Recognizing this site on dUTPase, the enzyme that hydrolyses dUTP, posed a problem of mixed chemistry. Its helices and loops presented acidic, basic and aromatic side chains close together, so a binder had to cover nonpolar surface while compensating polar groups for the water they lost.

The target sequence was: MELTKLFDVQAGLKKHIGYKGKDKFSKMMLAMLVEFMECANDWRGFKYWSENPKPKKTLLEEYVDGLHFVLETGLDMLENGDIRILPKYAAAYQSSYEKGDKQIIRQYKQLTHTALYIDREAEVGANHLDAEYGELIGQYLYLGSLLGFTEEQIEQAYMEKNKVNHQRQENGY

The starting binder, a nanobody numbered sequentially along its chain, was: QLQLVESGGGLVQAGGSMRLSCAASRNIWGPATGWHRQAPGKQRELVAKILRELINFADSVKGRFTISRDNTKNTVYLQMNSLKVEDTAVYYCAAYSFTDGRDYWGQGTQVTVSS

Structure prediction before any mutation:
Amino acid sequence: MELTKLFDVQAGLKKHIGYKGKDKFSKMMLAMLVEFMECANDWRGFKYWSENPKPKKTLLEEYVDGLHFVLETGLDMLENGDIRILPKYAAAYQSSYEKGDKQIIRQYKQLTHTALYIDREAEVGANHLDAEYGELIGQYLYLGSLLGFTEEQIEQAYMEKNKVNHQRQENGY
Amino acid sequence: QLQLVESGGGLVQAGGSMRLSCAASRNIWGPATGWHRQAPGKQRELVAKILRELINFADSVKGRFTISRDNTKNTVYLQMNSLKVEDTAVYYCAAYSFTDGRDYWGQGTQVTVSS
């Protein structure tokens, strides 16, 4: 997946929100974990007590909400000096050990491990976390493929959700 | 469990070279694997790590140390050149498993650089 356009769109949203608190990274990492779980709640496959544990129609939208925080994590890590460069490309990090619901459950848990590791290492002032950020992206893209989404679907849904208004600048004489 | 066994430490004169090895009990391509060190009276610090194809070094060792991995032997190597007295420390092999969500540590090996 080509990431440059997505990071550009996300950077615009980051600038628009403009939060300056020293605790931003810590809050963002928790918000990302919350969105991972909201995505799982829309997937519903872990709900063994339900008679209809089928995905909600909003699953792609919730997945894209998580993608916003995955991209924001990279932008904050670059700004804070945790990584040296934003990746231009990412591929899904694949595992072939499990199929179906077991693999999806495992993927949510692995995403949680990776997010918590990045949070820990950034807190103690580790630098050069480029590969670990790449792991987070790759694991998240693999979750998307496991949920049945193509990269084109994900990109289109991300752009629609952000409502990028690049046309406004051309009308300013 | 992931077990890590270090070898190759010892005494060396300043300006000399030394190679450390870390043998892992299973595949180390997925874990973030590398070397940390702890000098007397100091906190443990990262020296070098490899994850997938990406390599990172502490600023204090750039240009002098290299890290490599042999996936067929599940082994990570730290080549230390142009050694300084400041490099004297216990060197630990470490790996973080994204699958297990935990760190694994070797027992450590002493490297002593004499002037």
């Amino acid at each position: 997946m080509e990431l440059t356009k997505l990071f550009d769109v996300q950077a615009g949203l980051k600038k628009h929100i403009g939060y300056k608190g020293k605790d931003k990274f810590s809050k963002m990492m928790l918000a990302m974990l919350v969105e991972f779980m909201e995505c799982a709640n829309d997937w519903r496959g872990f709900k063994y007590w339900s008679e209809n544990p089928k995905p909600k129609k909003t699953l792609l939208e919730e997945y894209v909400d998580g993608l916003h925080f995955v991209l924001e994590t990279g932008l904050d890590m670059l700004e804070n000096g945790d990584i040296r460069i934003l990746p231009k490309y990412a591929a899904a990090y694949q595992s072939s050990y499990e199929k179906g619901d077991k693999q999806i459950i495992r993927q949510y848990k692995q995403l949680t491990h990776t997010a918590l590791y990045i949070d820990r290492e950034a807190e103690v002032g580790a630098n050069h976390l480029d590969a670990e950020y790449g792991e987070l992206i790759g694991q998240y893209l693999y979750l998307g493929s496991l949920l049945g989404f193509t990269e084109e679907q994900i990109e289109q849904a991300y752009m629609e959700k952000n409502k990028v208004n690049h046309q406004r600048q051309e009308n300013g004489y | 469990q992931l077990q890590l066994v270090e070898s190759g430490g010892g005494l060396v004169q300043a300006g000399g070279s030394m190679r450390l090895s870390c043998a892992a009990s299973r595949n180390i391509w997925g874990p973030a694997t590398g070397w940390h060190r702890q000098a007397p009276g100091k906190q443990r610090e990262l020296v070098a790590k490899i994850l997938r194809e990406l390599i990172n070094f502490a600023d204090s060792v750039k240009g002098r140390f290299t890290i490599s991995r042999d996936n067929t032997k599940n082994t990570v190597y730290l080549q230390m050149n142009s050694l300084k007295v400041e490099d004297t420390a216990v060197y630990y092999c470490a790996a973080y498993s994204f699958t297990d969500g935990r760190d694994y540590w070797g027992q450590g090996t002493q490297v002593t650089v004499s002037s």

All structures and effects described here came from computation, not from experiment. In the starting model, the binder's CDR2 loop met target residues Y93, H128, A131, E132 and E135, while CDR3 lay against the helix bearing H113, T114, Y117 and R120. Each variant was built on, and compared with, the best design up to that point, called the parent sequence.

The CDR2 swap R52G was classified as strongly affinity-reducing in the prediction. The arginine had formed a salt bridge with target E135 and had both hydrogen-bonded to and rested against target Y93. Glycine had no side chain for either role, which probably explained why the variant could not be placed reliably on the target. The parent sequence was retained.

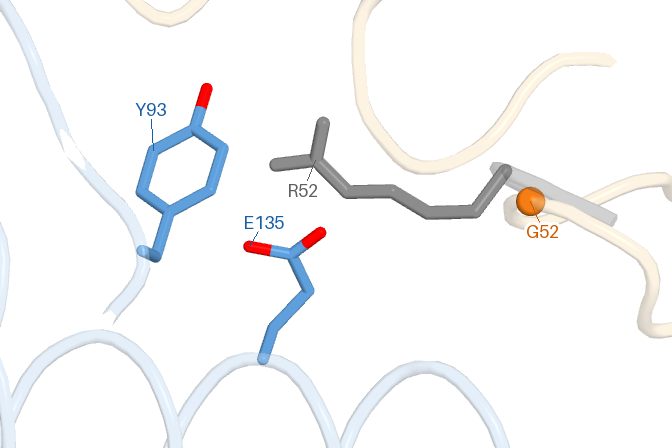
R52G is overlaid on the parent's pose near target Y93 and E135, with the old side chain gray, the new residue orange and target residues blue. Here and below, any dashes link polar atoms that lie close in one sampled model; the text goes by what most predictions agree on, which may be fewer bonds.

When G101H in CDR3 was evaluated, the result was a far looser predicted binder than the parent sequence. The glycine had only grazed target H113, yet with histidine no dependable binding arrangement emerged. A ring may have crowded the target helix, or the loop may have needed the backbone freedom of glycine. The swap was discarded.

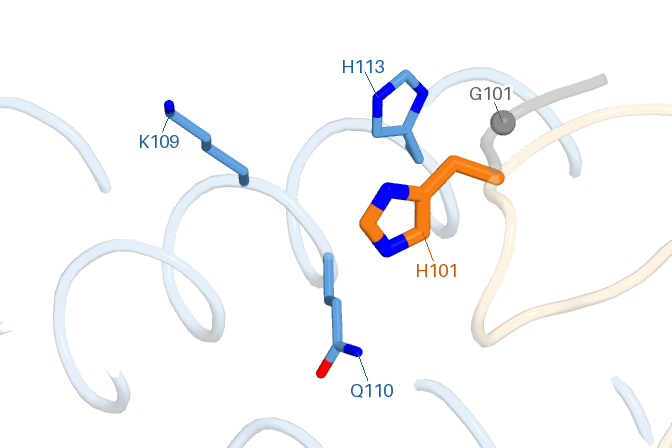
G101H is shown with target K109, Q110 and H113.

N56Y/F57Y/F98P appeared highly detrimental to modelled binding and was dropped. In CDR2, N56 had rested on target H128, which F57 only brushed. In CDR3, F98 had lain against target T114, Y117 and E135 while its backbone hydrogen-bonded to H113. The variant had no well-defined bound position. Proline, which removed the aromatic ring and constrained the backbone, was a plausible cause, but the three effects could not be separated.

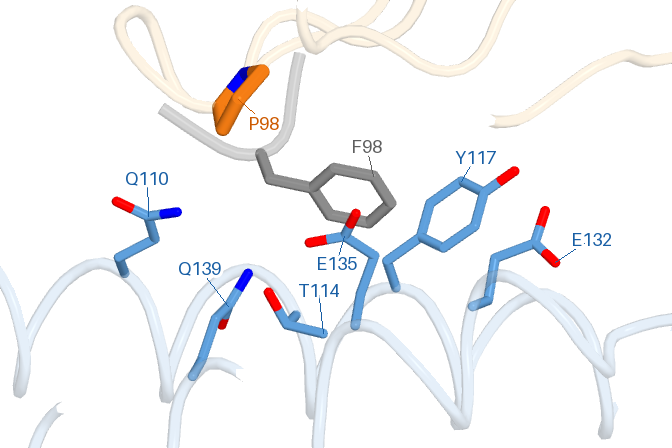
F98P is overlaid on the parent's pose among target Q110, T114, Y117 and E135.

Our model suggested that R52N greatly hindered recognition of the target. Asparagine could still form hydrogen bonds, but it was neutral and much shorter than the arginine that had spanned target Y93 and E135, and the complex became uncertain. Polarity alone seemed a poor substitute for reach and positive charge, and R52 stayed.

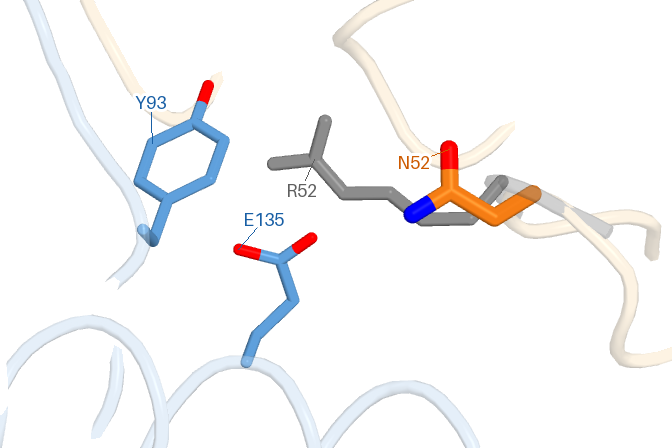
R52N is superimposed on the parent's pose beside target Y93 and E135.

Adding F98Y to the binder was expected to make binding much weaker. The phenylalanine had nestled against target T114, Y117 and E135, and one added hydroxyl left the variant without a trustworthy pose. That group may have lacked room, or been buried without a hydrogen-bond partner. The parent sequence kept its phenylalanine.

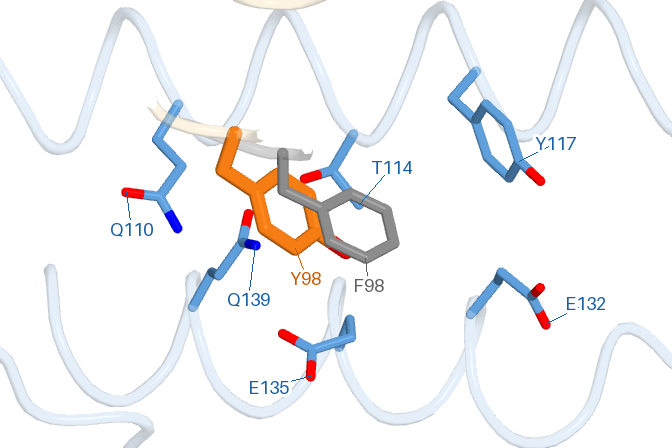
F98Y is laid onto the parent's pose among target Q110, T114, Y117 and E135.

The CDR1 swap A32L was computed to be strongly affinity-enhancing. Alanine had scarcely reached target E132, whereas leucine packed against both E132 and the ring of target Y117. The longer hydrocarbon probably filled space that the methyl group had left open, burying more surface without adding a polar group that needed a partner. This variant became the parent sequence.

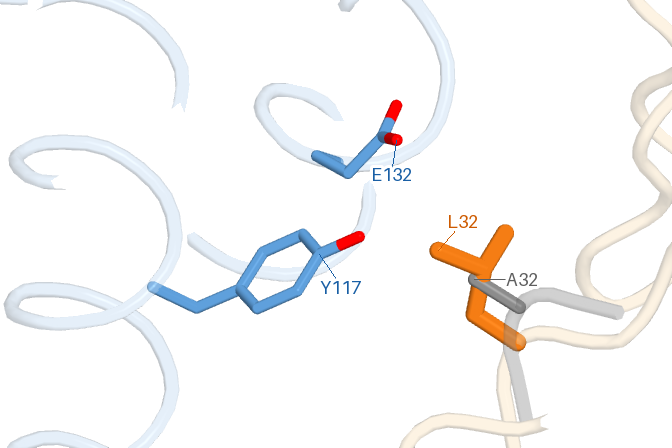
A32L is shown with target Y117 and E132.

Evaluation of Y96W in CDR3 gave a much looser predicted binder than the parent sequence. Tyrosine had hydrogen-bonded to the backbone of target H113 and leaned on target Y117. Tryptophan lay against target H113, Y117 and R120, but the hydrogen bond was gone. Broader contact apparently did not repay the loss of a well-placed hydroxyl, and Y96 was kept.

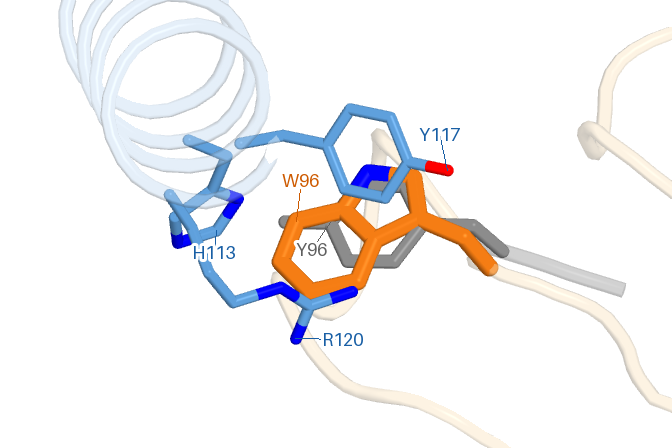
Y96W is shown with target H113, Y117 and R120.

G101N appeared severely detrimental to predicted binding and was set aside. In the current parent sequence, the glycine backbone hydrogen-bonded to target H113, but with asparagine the model settled on no reliable complex. Since this side chain was smaller than histidine, the result suggested that even moderate bulk disturbed the loop's shape or its close approach.

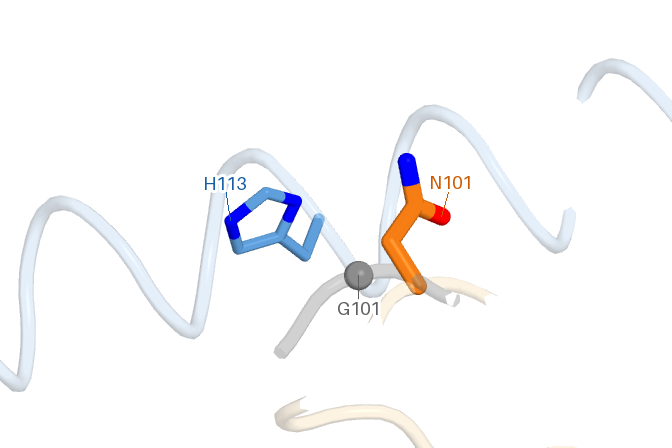
G101N is shown beside target H113.

The model indicated that L54F/Y96L/F98Y greatly hindered recognition. Binder L54 had touched target A131, Y96 had engaged target H113 and Y117, and F98 had sat against target Q110, T114 and E135 with its backbone bonded to H113. No credible pose remained. F98Y had already fared badly alone, and leucine lacked the hydroxyl of Y96, so either could have contributed, while the effect of L54F was unresolved. None was carried forward.

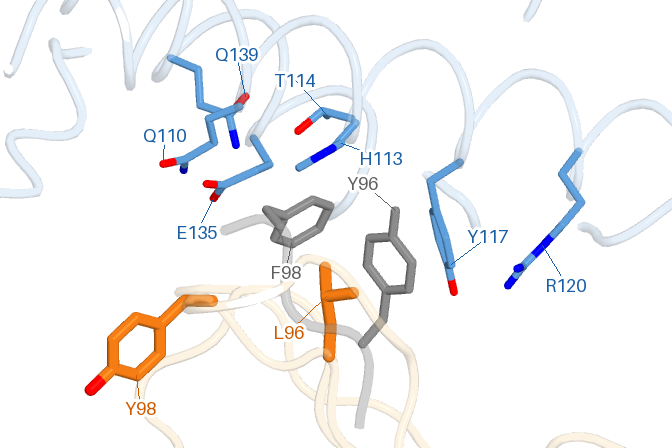
F98Y and Y96L are overlaid on the parent's pose near target Q110, H113, T114, Y117 and E135.

Introducing L51R into CDR2 was predicted to make binding far weaker. Leucine had fitted against target A131 and E135, and the arginine variant could not be positioned with confidence. Although the nearby target glutamates might have seemed to invite a positive charge, this position probably called for compact nonpolar packing, which a long, strongly hydrated side chain supplied poorly. L51 remained.

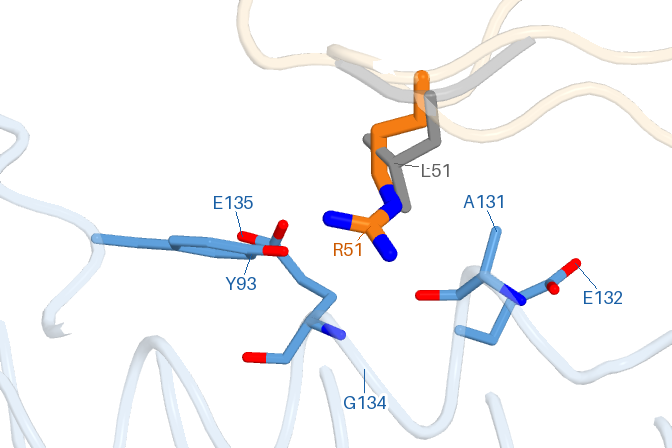
L51R is superimposed on the parent's pose near target Y93, A131, E132 and E135.

The prediction classed the CDR2 swap N56T as affinity-enhancing. Both asparagine and threonine rested against target H128, so the contacts did not explain the gain. The branched, less polar threonine may simply have suited the histidine ring better. The swap joined A32L in the parent sequence.

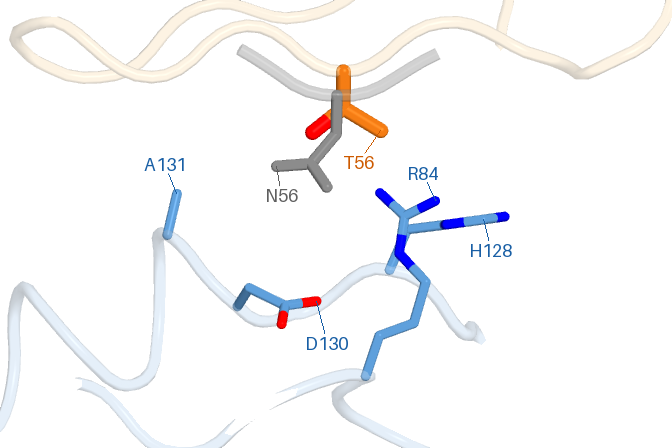
N56T is shown with target R84, H128, D130 and A131.

R52N was evaluated on this updated parent sequence and yielded a far looser binder in the model. Arginine had still contacted target Y93 and paired with target E135, although it no longer hydrogen-bonded to the tyrosine. Asparagine again left the bound arrangement uncertain, implying that the gains elsewhere had not made the arginine dispensable. The swap was rejected.

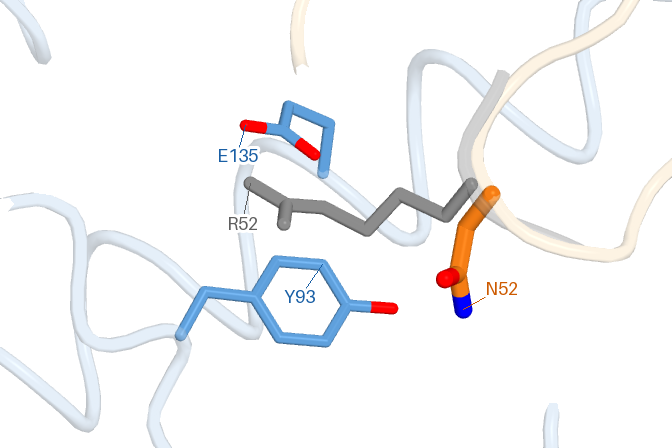
R52N is laid onto the updated parent's pose beside target Y93 and E135.

L54V/T56Y/T99S appeared beneficial to computed binding and was adopted into the parent sequence. Each new residue kept its predecessor's role: V54 touched target A131, Y56 lay against target H128, and the S99 backbone hydrogen-bonded to target H113. The added contacts arose elsewhere, as binder L46 in the framework and K49 in CDR2 closed onto H128, with K49 also hydrogen-bonding to it. A closer fit around this histidine may have produced the gain, though no single swap could be credited. The result also showed that tyrosine at position 56, present in an earlier rejected variant, could be accommodated.

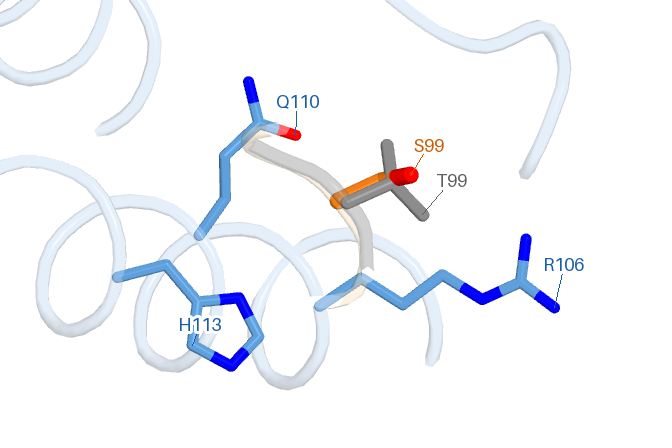
T99S is shown with target R106, Q110 and H113.

Our model suggested that G101S sharply hindered recognition of the target. In place of the glycine's backbone bond, serine made its own hydrogen bond to target H113 and pressed against it. However, binder Y96 and S99 both lost their hydrogen bonds to H113, and F98 traded contact with target Q110 for Y117. Even this small side chain seemed to displace the loop, gaining a local interaction at its neighbours' expense. Glycine was retained.

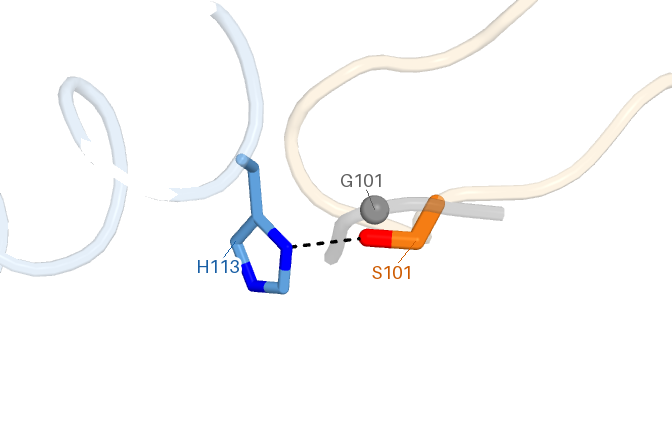
G101S is shown beside target H113.

Adding Y56I/D100T/D103L was expected to make binding much weaker. Isoleucine kept the contact with target H128 and also reached target D130. Binder D100 had only skimmed target H113, whereas D103 had formed a salt bridge with target R120, and neither replacement held a steady contact. Binder K49 lost a hydrogen bond to H128, G101 its backbone bond to H113, and F98 its contact with target Q110. Binder D59 gained a salt bridge with target R84, but the like charge of binder K62 also came close to that arginine. Losing the R120 pairing plausibly mattered, although its share was not isolated. The parent sequence was left unchanged.

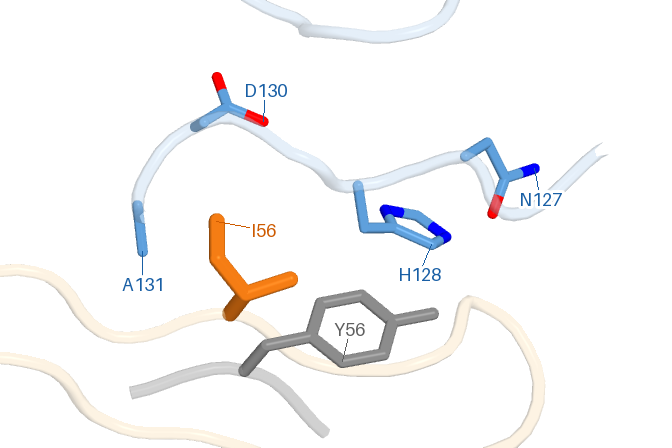
Y56I is shown with target N127, H128, D130 and A131.

The best design of the series carried A32L/L54V/N56Y/T99S relative to the start. It ranked far above the starting nanobody in predicted binding, and its interface was modelled with confidence.

Its sequence was: QLQLVESGGGLVQAGGSMRLSCAASRNIWGPLTGWHRQAPGKQRELVAKILREVIYFADSVKGRFTISRDNTKNTVYLQMNSLKVEDTAVYYCAAYSFSDGRDYWGQGTQVTVSS

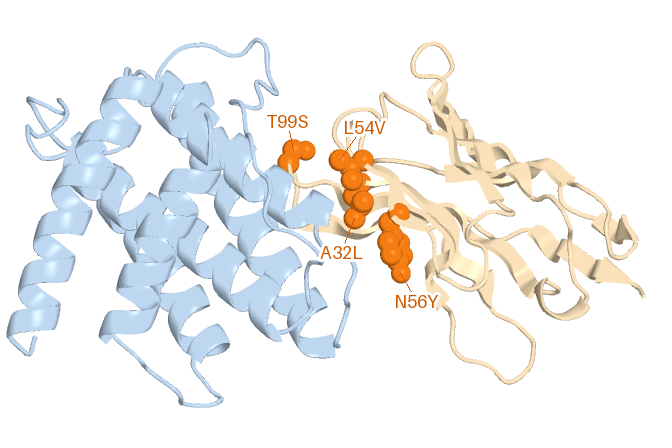
The final complex is shown with the target pale blue, the binder pale orange and the side chains of A32L/L54V/N56Y/T99S as orange spheres.

Overall, the predictions favored a CDR3 held closely against target H113, through the hydroxyl of Y96 and the backbones of F98, S99 and G101. They preferred tyrosine at binder position 96, phenylalanine at 98 and glycine at 101, where every side chain tried was costly. The best model also paired binder R52 with target E135, K49 with E132 and D103 with R120, although only the need for arginine at 52 was tested by single swaps.

Around these anchors, the predictions favored leucine at binder position 32 against target Y117, and leucine at 51 against target A131 and E135. Positions 54, 56 and 99 allowed more latitude, with valine, tyrosine and serine doing well together and target H128 enclosed by binder L46, K49 and Y56. The changes to avoid were shortening and neutralizing R52, placing arginine at 51, giving position 101 a side chain, and treating the aromatic residues at 96 and 98 as interchangeable with their close relatives.